# Mutating a nanobody against an LRRNT domain-containing protein

The target is an LRRNT domain-containing protein from Euteleostomi.

Target sequence: MFVLEGLVLCALLGGAGAQSCPSQCSCSGTAVDCHGQSLRSVPRNIPRNAERLDLNANNLTKITKADFAGLKNLRVLQLMENKISSIERGAFQDLRELERL

Starting nanobody, numbered sequentially like the target: DVQLQASGGGSVQAGGSLRLSCVASQNISRFNALGWYRQVPGSQRERVALIIFGLTYYAGSVEGRFTISRDNAKNSIYLQMNNLKPEDSAVYYCRAISSESYWGQGTQVTVSS

The two are predicted to dock like this:
Amino acid sequence: MFVLEGLVLCALLGGAGAQSCPSQCSCSGTAVDCHGQSLRSVPRNIPRNAERLDLNANNLTKITKADFAGLKNLRVLQLMENKISSIERGAFQDLRELERL
Amino acid sequence: DVQLQASGGGSVQAGGSLRLSCVASQNISRFNALGWYRQVPGSQRERVALIIFGLTYYAGSVEGRFTISRDNAKNSIYLQMNNLKPEDSAVYYCRAISSESYWGQGTQVTVSS
């Protein structure tokens, strides 16, 4: 069975073809590791089934209400070592399963 | 290592008020989020109110009636519940979230019609 060339490249990233993974992050199962990537904003294409999201040690300054929208399964969110100075109202509204922050 | 002691529950008639209190064994300023949750037997716990990074969130069913607050000097979290309805009857739990999550024991709220 042959596989499309773009799909082969994504398969080396732990099956990213089955779920989107931000280019500056590593995804494994439901864990999304974006730590230490000099990010200035939260990636938009975080997998909707994510249960763990590591954004530690980036350059985030603002958390918008779109940043975590739809991440209803998120249990662990790590935001330490950033430059966050503003958080929009509603930014954490969908994080109803959150256990660690 | 962190203990949360919830109190203030009881029985009240519809339209009444109650104030729940939760006292932490450590300085509550160390937590990134503080909240109140409730559970009816046979259902999952639902988030009622949350303070997270200075912002507050309420379940739609309680917005305008319930107010979460904190008093850092007393290491306490409060839930003021006004205009109570029978559907507000549940066991209420306080919660503190940092790198770990801590729960208080429940306090029963019963609202009779």

Every structure and binding effect here is computed, so however plausible, none is a measurement.

## Around target L101

Round 1: what does I97->S do? In the starting nanobody, our reference, I97 of CDR3 packs against target R100 and L101.

Prediction: The mutant is expected to be a weaker binder, and it has no reliable pose. Serine is small and polar, so it probably cannot replace the packing surface of isoleucine.

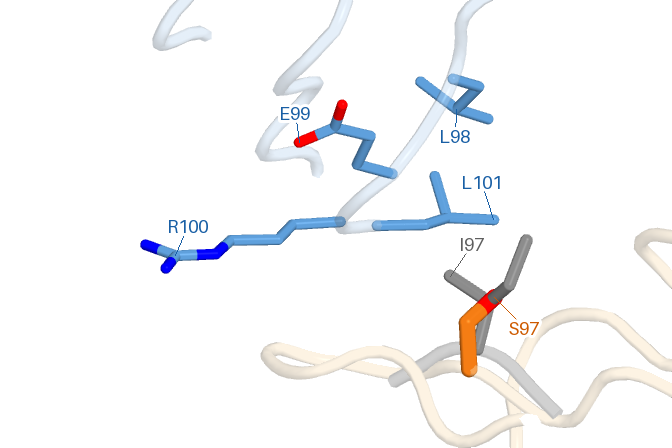
I97->S on the reference pose near target L98 to L101, with the old side chain gray, the new one orange and the target blue. These views use one predicted model apiece and draw its polar contacts as dashes; the description keeps to bonds found in a majority of the models.

Round 2: how do N32->R, I52->L and E100->Y fare together? N32 in CDR1 rests on target L101 and hydrogen-bonds to its backbone. I52 in CDR2 packs on target F92 and L101, and E100 in CDR3 forms a salt bridge with target R100.

Prediction: The effect is strongly negative, and the model cannot place the nanobody with confidence. All three loops change at once, so no single mutation can be blamed.

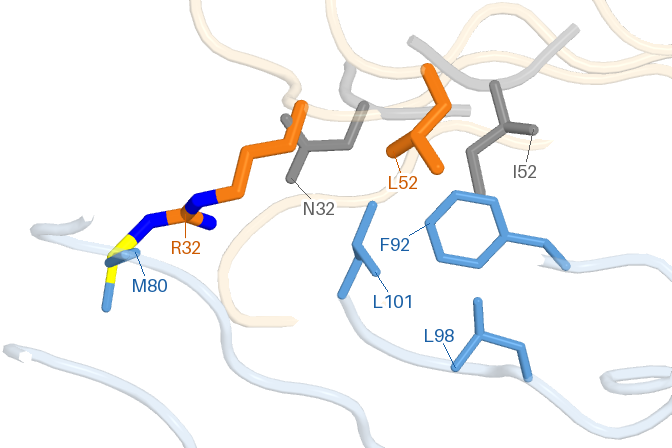
I52->L and N32->R with target M80, F92, L98 and L101.

Round 3: what about N32->F, S98->L and S99->Q? N32 holds target L101, S98 pairs with that residue backbone to backbone, and S99 only grazes target R100 and L101.

Prediction: This trio underperforms in silico, with no dependable pose. Three larger side chains may crowd the end of the target chain, and phenylalanine has no side-chain group for hydrogen bonding.

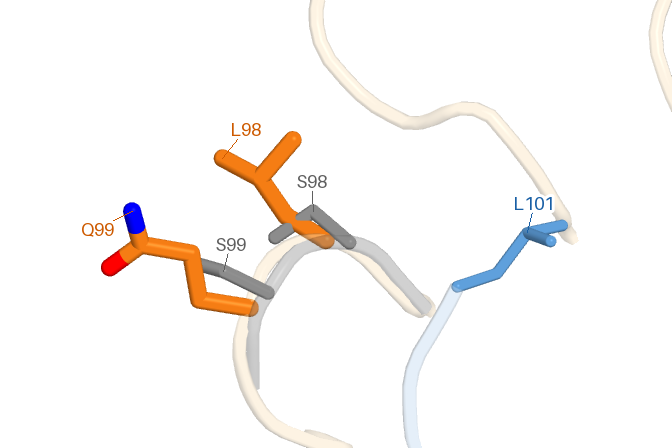
S99->Q and S98->L on the reference pose beside target L101.

## CDR2 and the hydrophobic patch at target F92

Round 4: what happens with I52->L alone? The isoleucine lies against target F92 and L101.

Prediction: The swap is predicted to be damaging and leaves the binding mode uncertain. The two residues are equally large and both hydrophobic, so shape is the likely issue: isoleucine branches one carbon closer to the backbone.

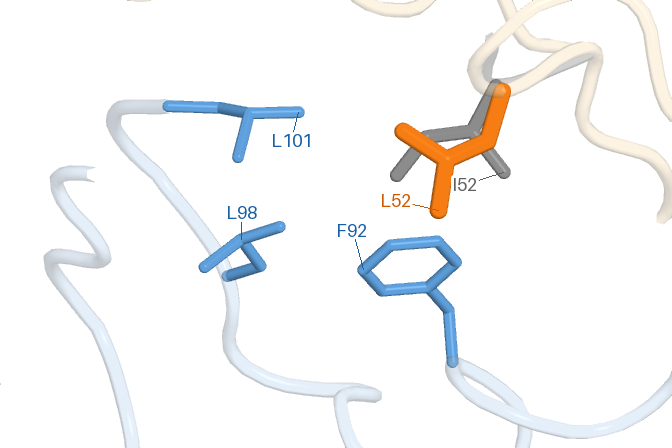
I52->L on the reference pose with target F92, L98 and L101.

Round 5: how does the nanobody respond to A33->D, F53->I and I97->F? A33 brushes target L101, F53 covers target I87, F92 and L101, and I97 leans on target R100 and L101.

Prediction: It is expected to be a weaker binder, and no convincing complex emerges. A charge near a leucine or the reshaping of two packing residues could each be responsible.

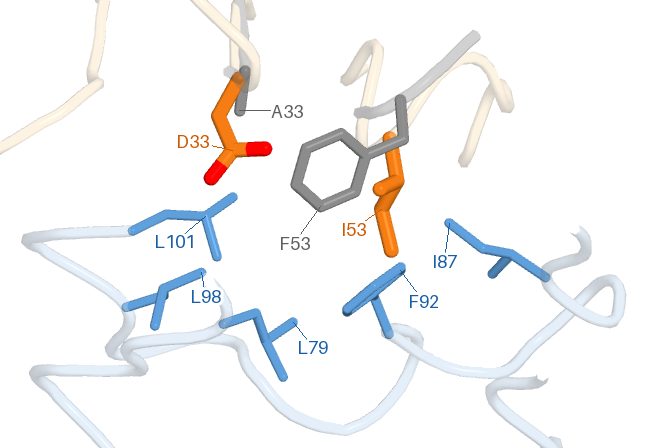
F53->I and A33->D on the reference pose among target L79, I87, F92, L98 and L101.

Round 6: what comes of F53->V, R95->V and S98->W? F53 sits on the hydrophobic patch, while in CDR3, R95 and S98 hydrogen-bond to the backbones of target L98 and L101, respectively.

Prediction: The combination underperforms in silico, without a trustworthy pose. Valine may be too short at position 53, and it cannot supply arginine's side-chain hydrogen bonds at 95, though neither effect is isolated.

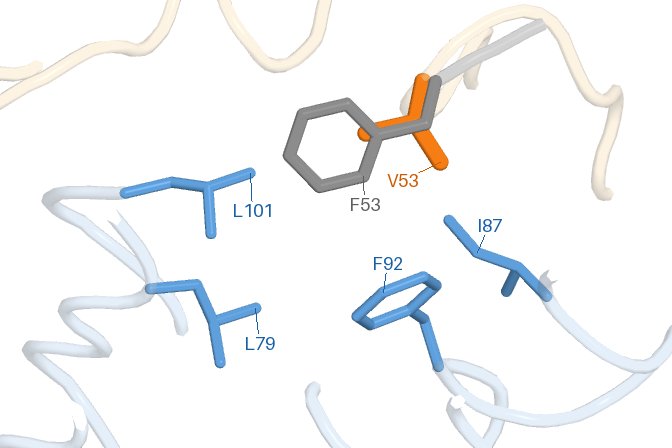
F53->V on the reference pose facing target L79, I87, F92 and L101.

Round 7: what if I52->W and F53->I accompany S101->Y? I52 and F53 share target F92 and L101, with F53 also reaching I87. The nanobody's S101 rests against target E99.

Prediction: The set is predicted to be severely damaging, and the placement is unresolved. If even leucine disturbs position 52, the much bulkier tryptophan is a plausible suspect.

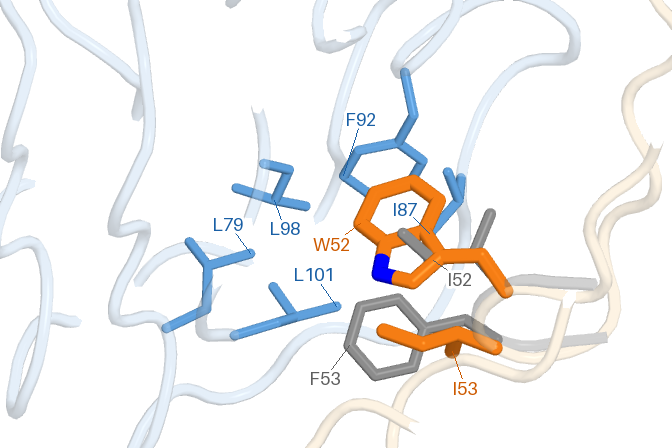
I52->W and F53->I on the reference pose near target I87, F92 and L101.

## Target G90 to R96 and the neighboring contacts

Round 8: what does A59->D do? This CDR2 alanine has no lasting contact with the target.

Prediction: The mutant outperforms the reference in silico and takes its place. D59 makes only glancing contact with target R96, and the nanobody's R95 gains packing on target E99. An acid may help here because target R96 otherwise faces a like charge, the nanobody's framework residue R47.

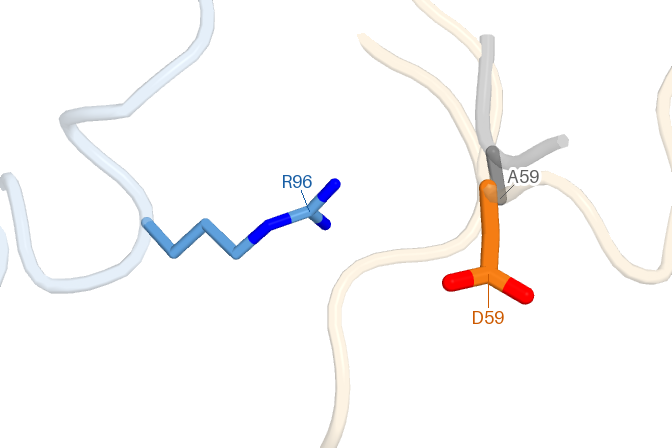
A59->D beside target R96.

Round 9: how do N32->R, Y57->D and S99->R play out? N32 grips target L101, and S99 skims target R100 and L101. Y57 in CDR2 hydrogen-bonds to the backbone of target G90, A91 and F92 and packs on G90, F92 and Q93.

Prediction: The net effect is negative. R32 keeps the L101 contacts and adds target M80, and R99 makes a backbone hydrogen bond with target R100, but D57 retains only the bond to G90. F53 leaves target I87 and F92 for L79, while R47 shifts from target Q93 to F92. The lost hydrophobic packing probably outweighs the gains.

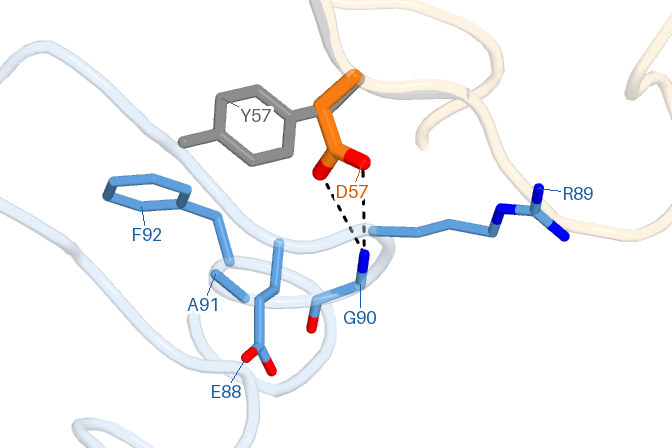
Y57->D with target E88 to F92, the old binder laid onto the new pose.

Round 10: does Y58->F matter? Y58 in CDR2 makes no consistent contact with the target.

Prediction: The mutation is predicted to be tolerated, with no clear change, so the reference stays. F58 just brushes target Q93, and the missing hydroxyl apparently contributed little.

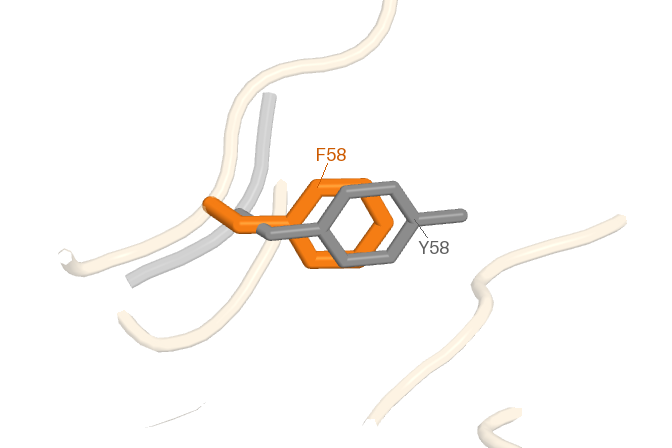
Y58->F, with no target residue close enough to draw.

## The contacts of CDR1 and CDR2

Round 11: what is the effect of N32->Y alone? The asparagine packs on target L101 and hydrogen-bonds to its backbone.

Prediction: The mutant is expected to be a much weaker binder, with no credible pose. A large, rigid ring probably fits poorly where the compact amide reaches the target backbone.

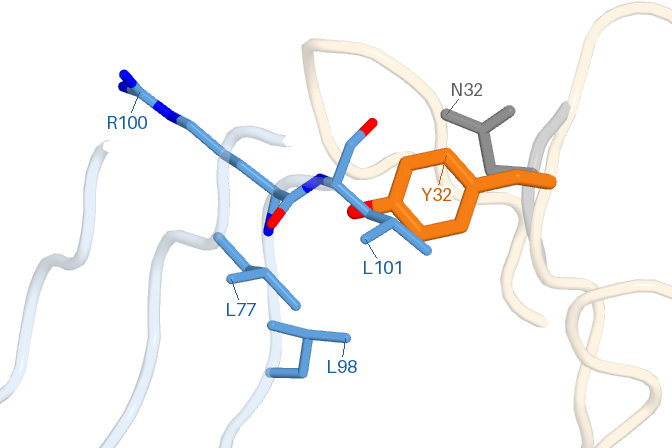
N32->Y on the reference pose with target L77, L98, R100 and L101.

Round 12: where do Y57->R, E100->D and S101->T lead? Y57 spans target G90 to Q93. In this reference, E100 only skirts target E99 and R100, and S101 grazes target E99.

Prediction: The variant underperforms badly in silico and cannot be positioned reliably. The two CDR3 changes are conservative, so suspicion falls on placing a charged arginine against target F92, although that is not tested alone.

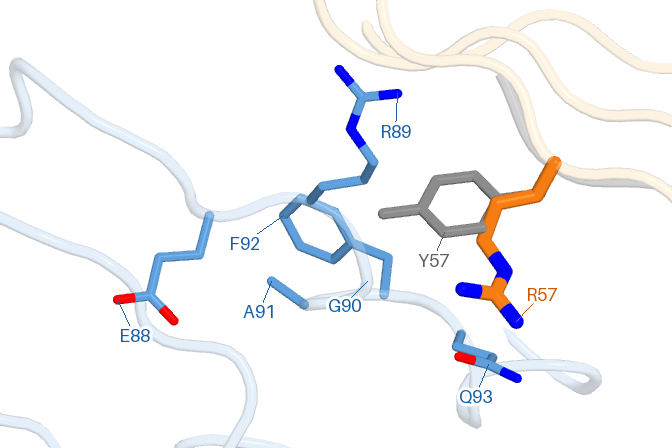
Y57->R on the reference pose along target E88 to Q93.

Round 13: what happens with L55->E, Y57->I and Y58->F? L55 in CDR2 packs on target I87, Y57 combines packing with three bonds to the target backbone, and Y58 has no regular partner.

Prediction: The combination is predicted to be advantageous, and all three mutations join the reference. E55 packs on target R89 and bonds to the G90 backbone. I57 loses the tyrosine's hydrogen bonds but still packs on target F92 and Q93. F58 brushes target Q93, and R95 loses its packing on target E99.

Since Y58->F was neutral alone, the gain likely comes from the other two, with position 55 perhaps taking over the polar role and 57 keeping the hydrophobic one.

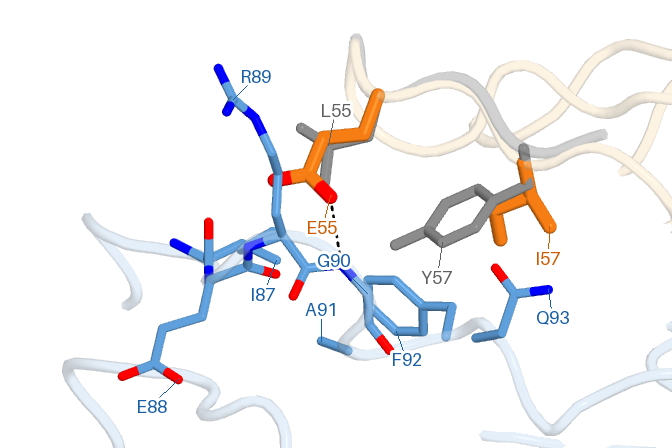
Y57->I and L55->E along target I87 to Q93.

Round 14: how does F53->L fare? The phenylalanine ring lies on target I87, F92 and L101.

Prediction: The mutant is expected to be a stronger binder and becomes the reference. L53 touches the same three residues, so the contacts alone do not explain the gain. Leucine may simply fit more comfortably. Isoleucine and valine appeared here only alongside other mutations, so they offer no clean comparison.

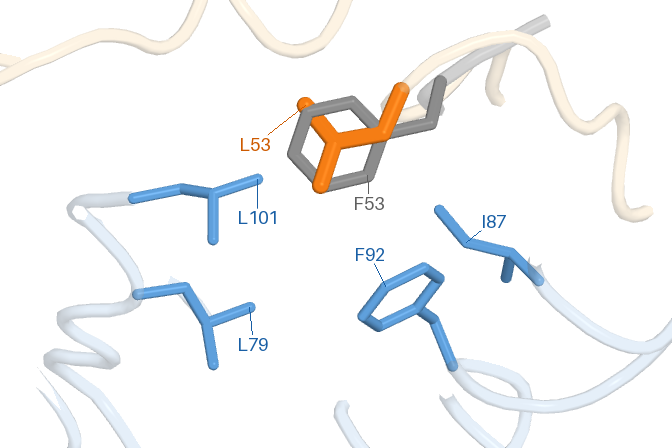
F53->L against target L79, I87, F92 and L101.

Round 15: what about N32->K, I52->V and I97->D? N32 and I52 both contact target L101, I52 also meets target F92, and I97 now packs on target R100.

Prediction: The effect is sharply negative, and no pose can be trusted. Each of these positions has already proved sensitive to a single mutation in the model, so the damage may be shared.

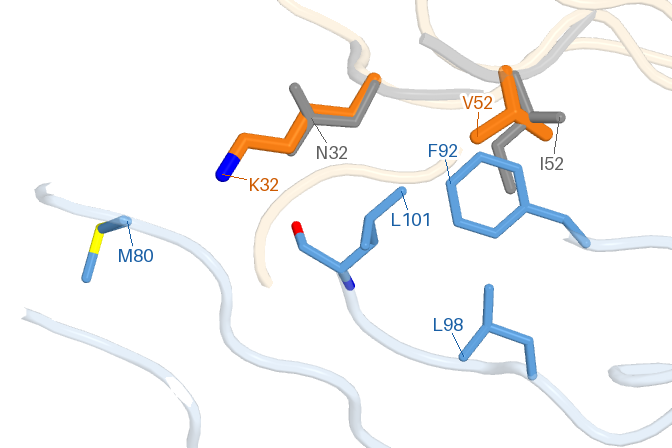
I52->V and N32->K on the reference pose near target M80, F92, L98 and L101.

Round 16: what follows from E55->Q, I57->V and D59->E? In the current reference, E55 packs on target I87, I57 on target F92 and Q93, and D59 forms a salt bridge with target R96.

Prediction: The trio outperforms in silico and is carried forward. Q55 bonds to the backbone of target I87 and packs on I87 and F92, while V57 preserves the isoleucine's contacts. E59 has no stable partner, and I52 loses touch with target L101. A neutral amide may suit the hydrophobic patch better than an acid, enough to offset the lost salt bridge, but the credit cannot be divided.

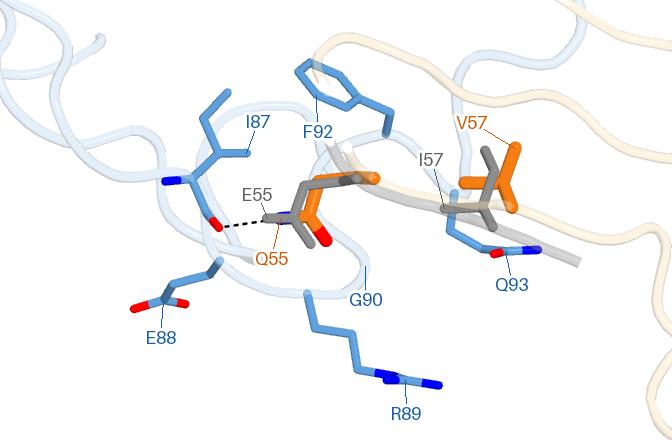
E55->Q and I57->V beside target I87 to G90, F92 and Q93.

## CDR3 and target E99 to L101

Round 17: what does S98->D change? The serine's backbone hydrogen-bonds to that of target L101.

Prediction: The effect is about neutral, and the reference is unchanged. D98 keeps the bond, presumably because it involves no side-chain atoms. The nanobody's S101 trades its hydrogen bond to target E99 for packing.

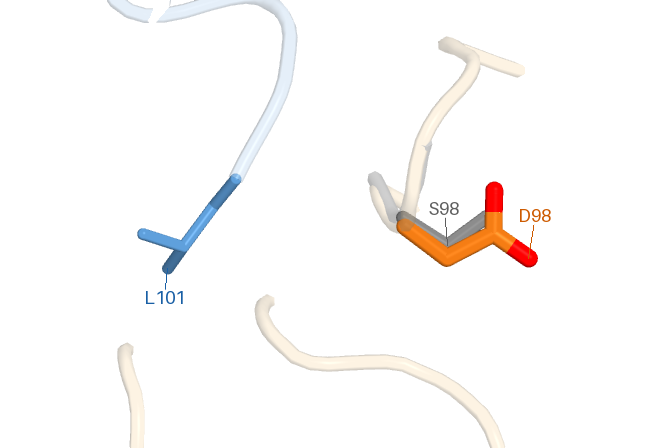
S98->D next to target L101.

Round 18: how do N32->K, I97->T and S101->L combine? N32 holds target L101, I97 packs on target E99 and R100, and S101 bonds to the backbone of target E99.

Prediction: Together they are predicted to be highly damaging. K32 keeps both kinds of contact with target L101, but T97 hardly reaches E99 and R100, and the new leucine packs on E99 without the hydrogen bond. Lost packing at 97 is a likely contributor, as with serine in round 1.

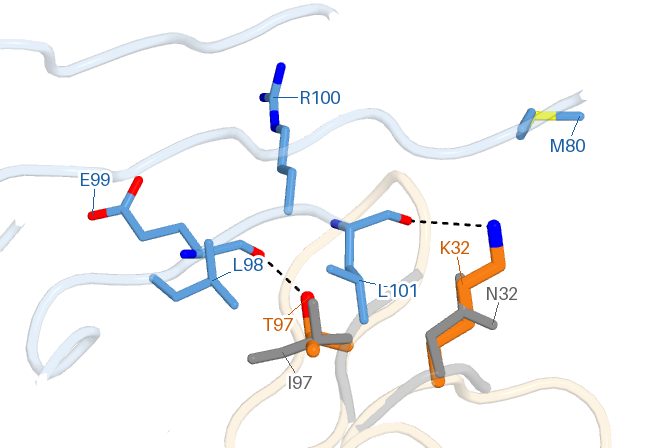
I97->T and N32->K with target M80 and L98 to L101.

Round 19: what happens with E100->Y alone? The glutamate forms a salt bridge with target R100.

Prediction: The mutation is predicted to be tolerated, with no clear gain, and is not kept. Y100 loses the bridge and only skims target E99. The charge pair seems to add little, perhaps because water competes for it.

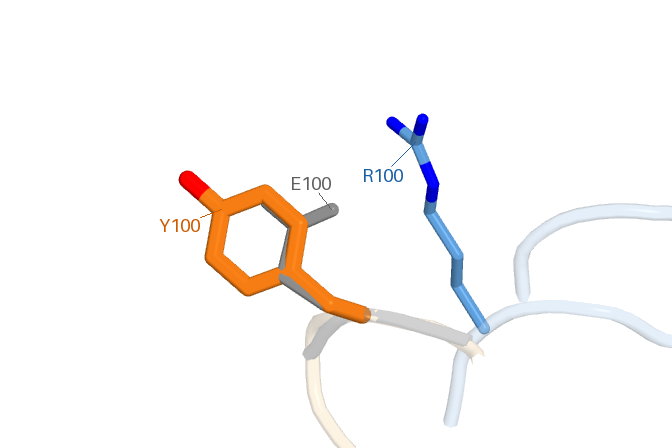
E100->Y near target R100.

## What this target wants

The best design comes from round 16. It differs from the start by F53->L, L55->Q, Y57->V, Y58->F and A59->E, all in CDR2. It is expected to be a much stronger binder, and its modelled interface is confident.

Final sequence: DVQLQASGGGSVQAGGSLRLSCVASQNISRFNALGWYRQVPGSQRERVALIILGQTVFEGSVEGRFTISRDNAKNSIYLQMNNLKPEDSAVYYCRAISSESYWGQGTQVTVSS

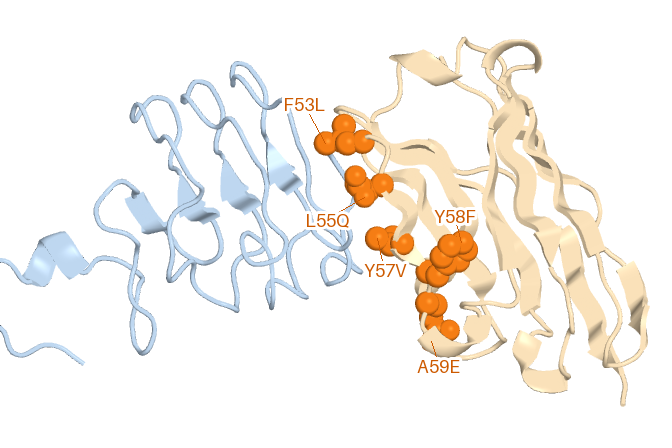
The final complex, target pale blue and nanobody pale orange, with mutated side chains as orange spheres.

The predictions favor aliphatic side chains over the patch formed by target I87, F92 and L101: isoleucine specifically at 52, leucine at 53 and a compact valine at 57. Beside them, they favor glutamine at 55, which both packs and bonds to the target backbone. An acid at 59 helped when introduced, although the final glutamate has no steady contact.

Along the target's end, they favor keeping N32 on L101 and I97 on E99 and R100. Hydrogen bonds to the target backbone complete the interface, from the nanobody's R47 and F58 to Q93, R95 to L98, S98 to L101, and S101 to E99. Positions 58, 98 and 100 each accept at least one alternative.

The predictions argue against an aromatic ring at 32, reshaping I52, and shrinking I97 to a polar residue. Charges at 57 also look unfavorable, though that evidence comes only from combined mutations.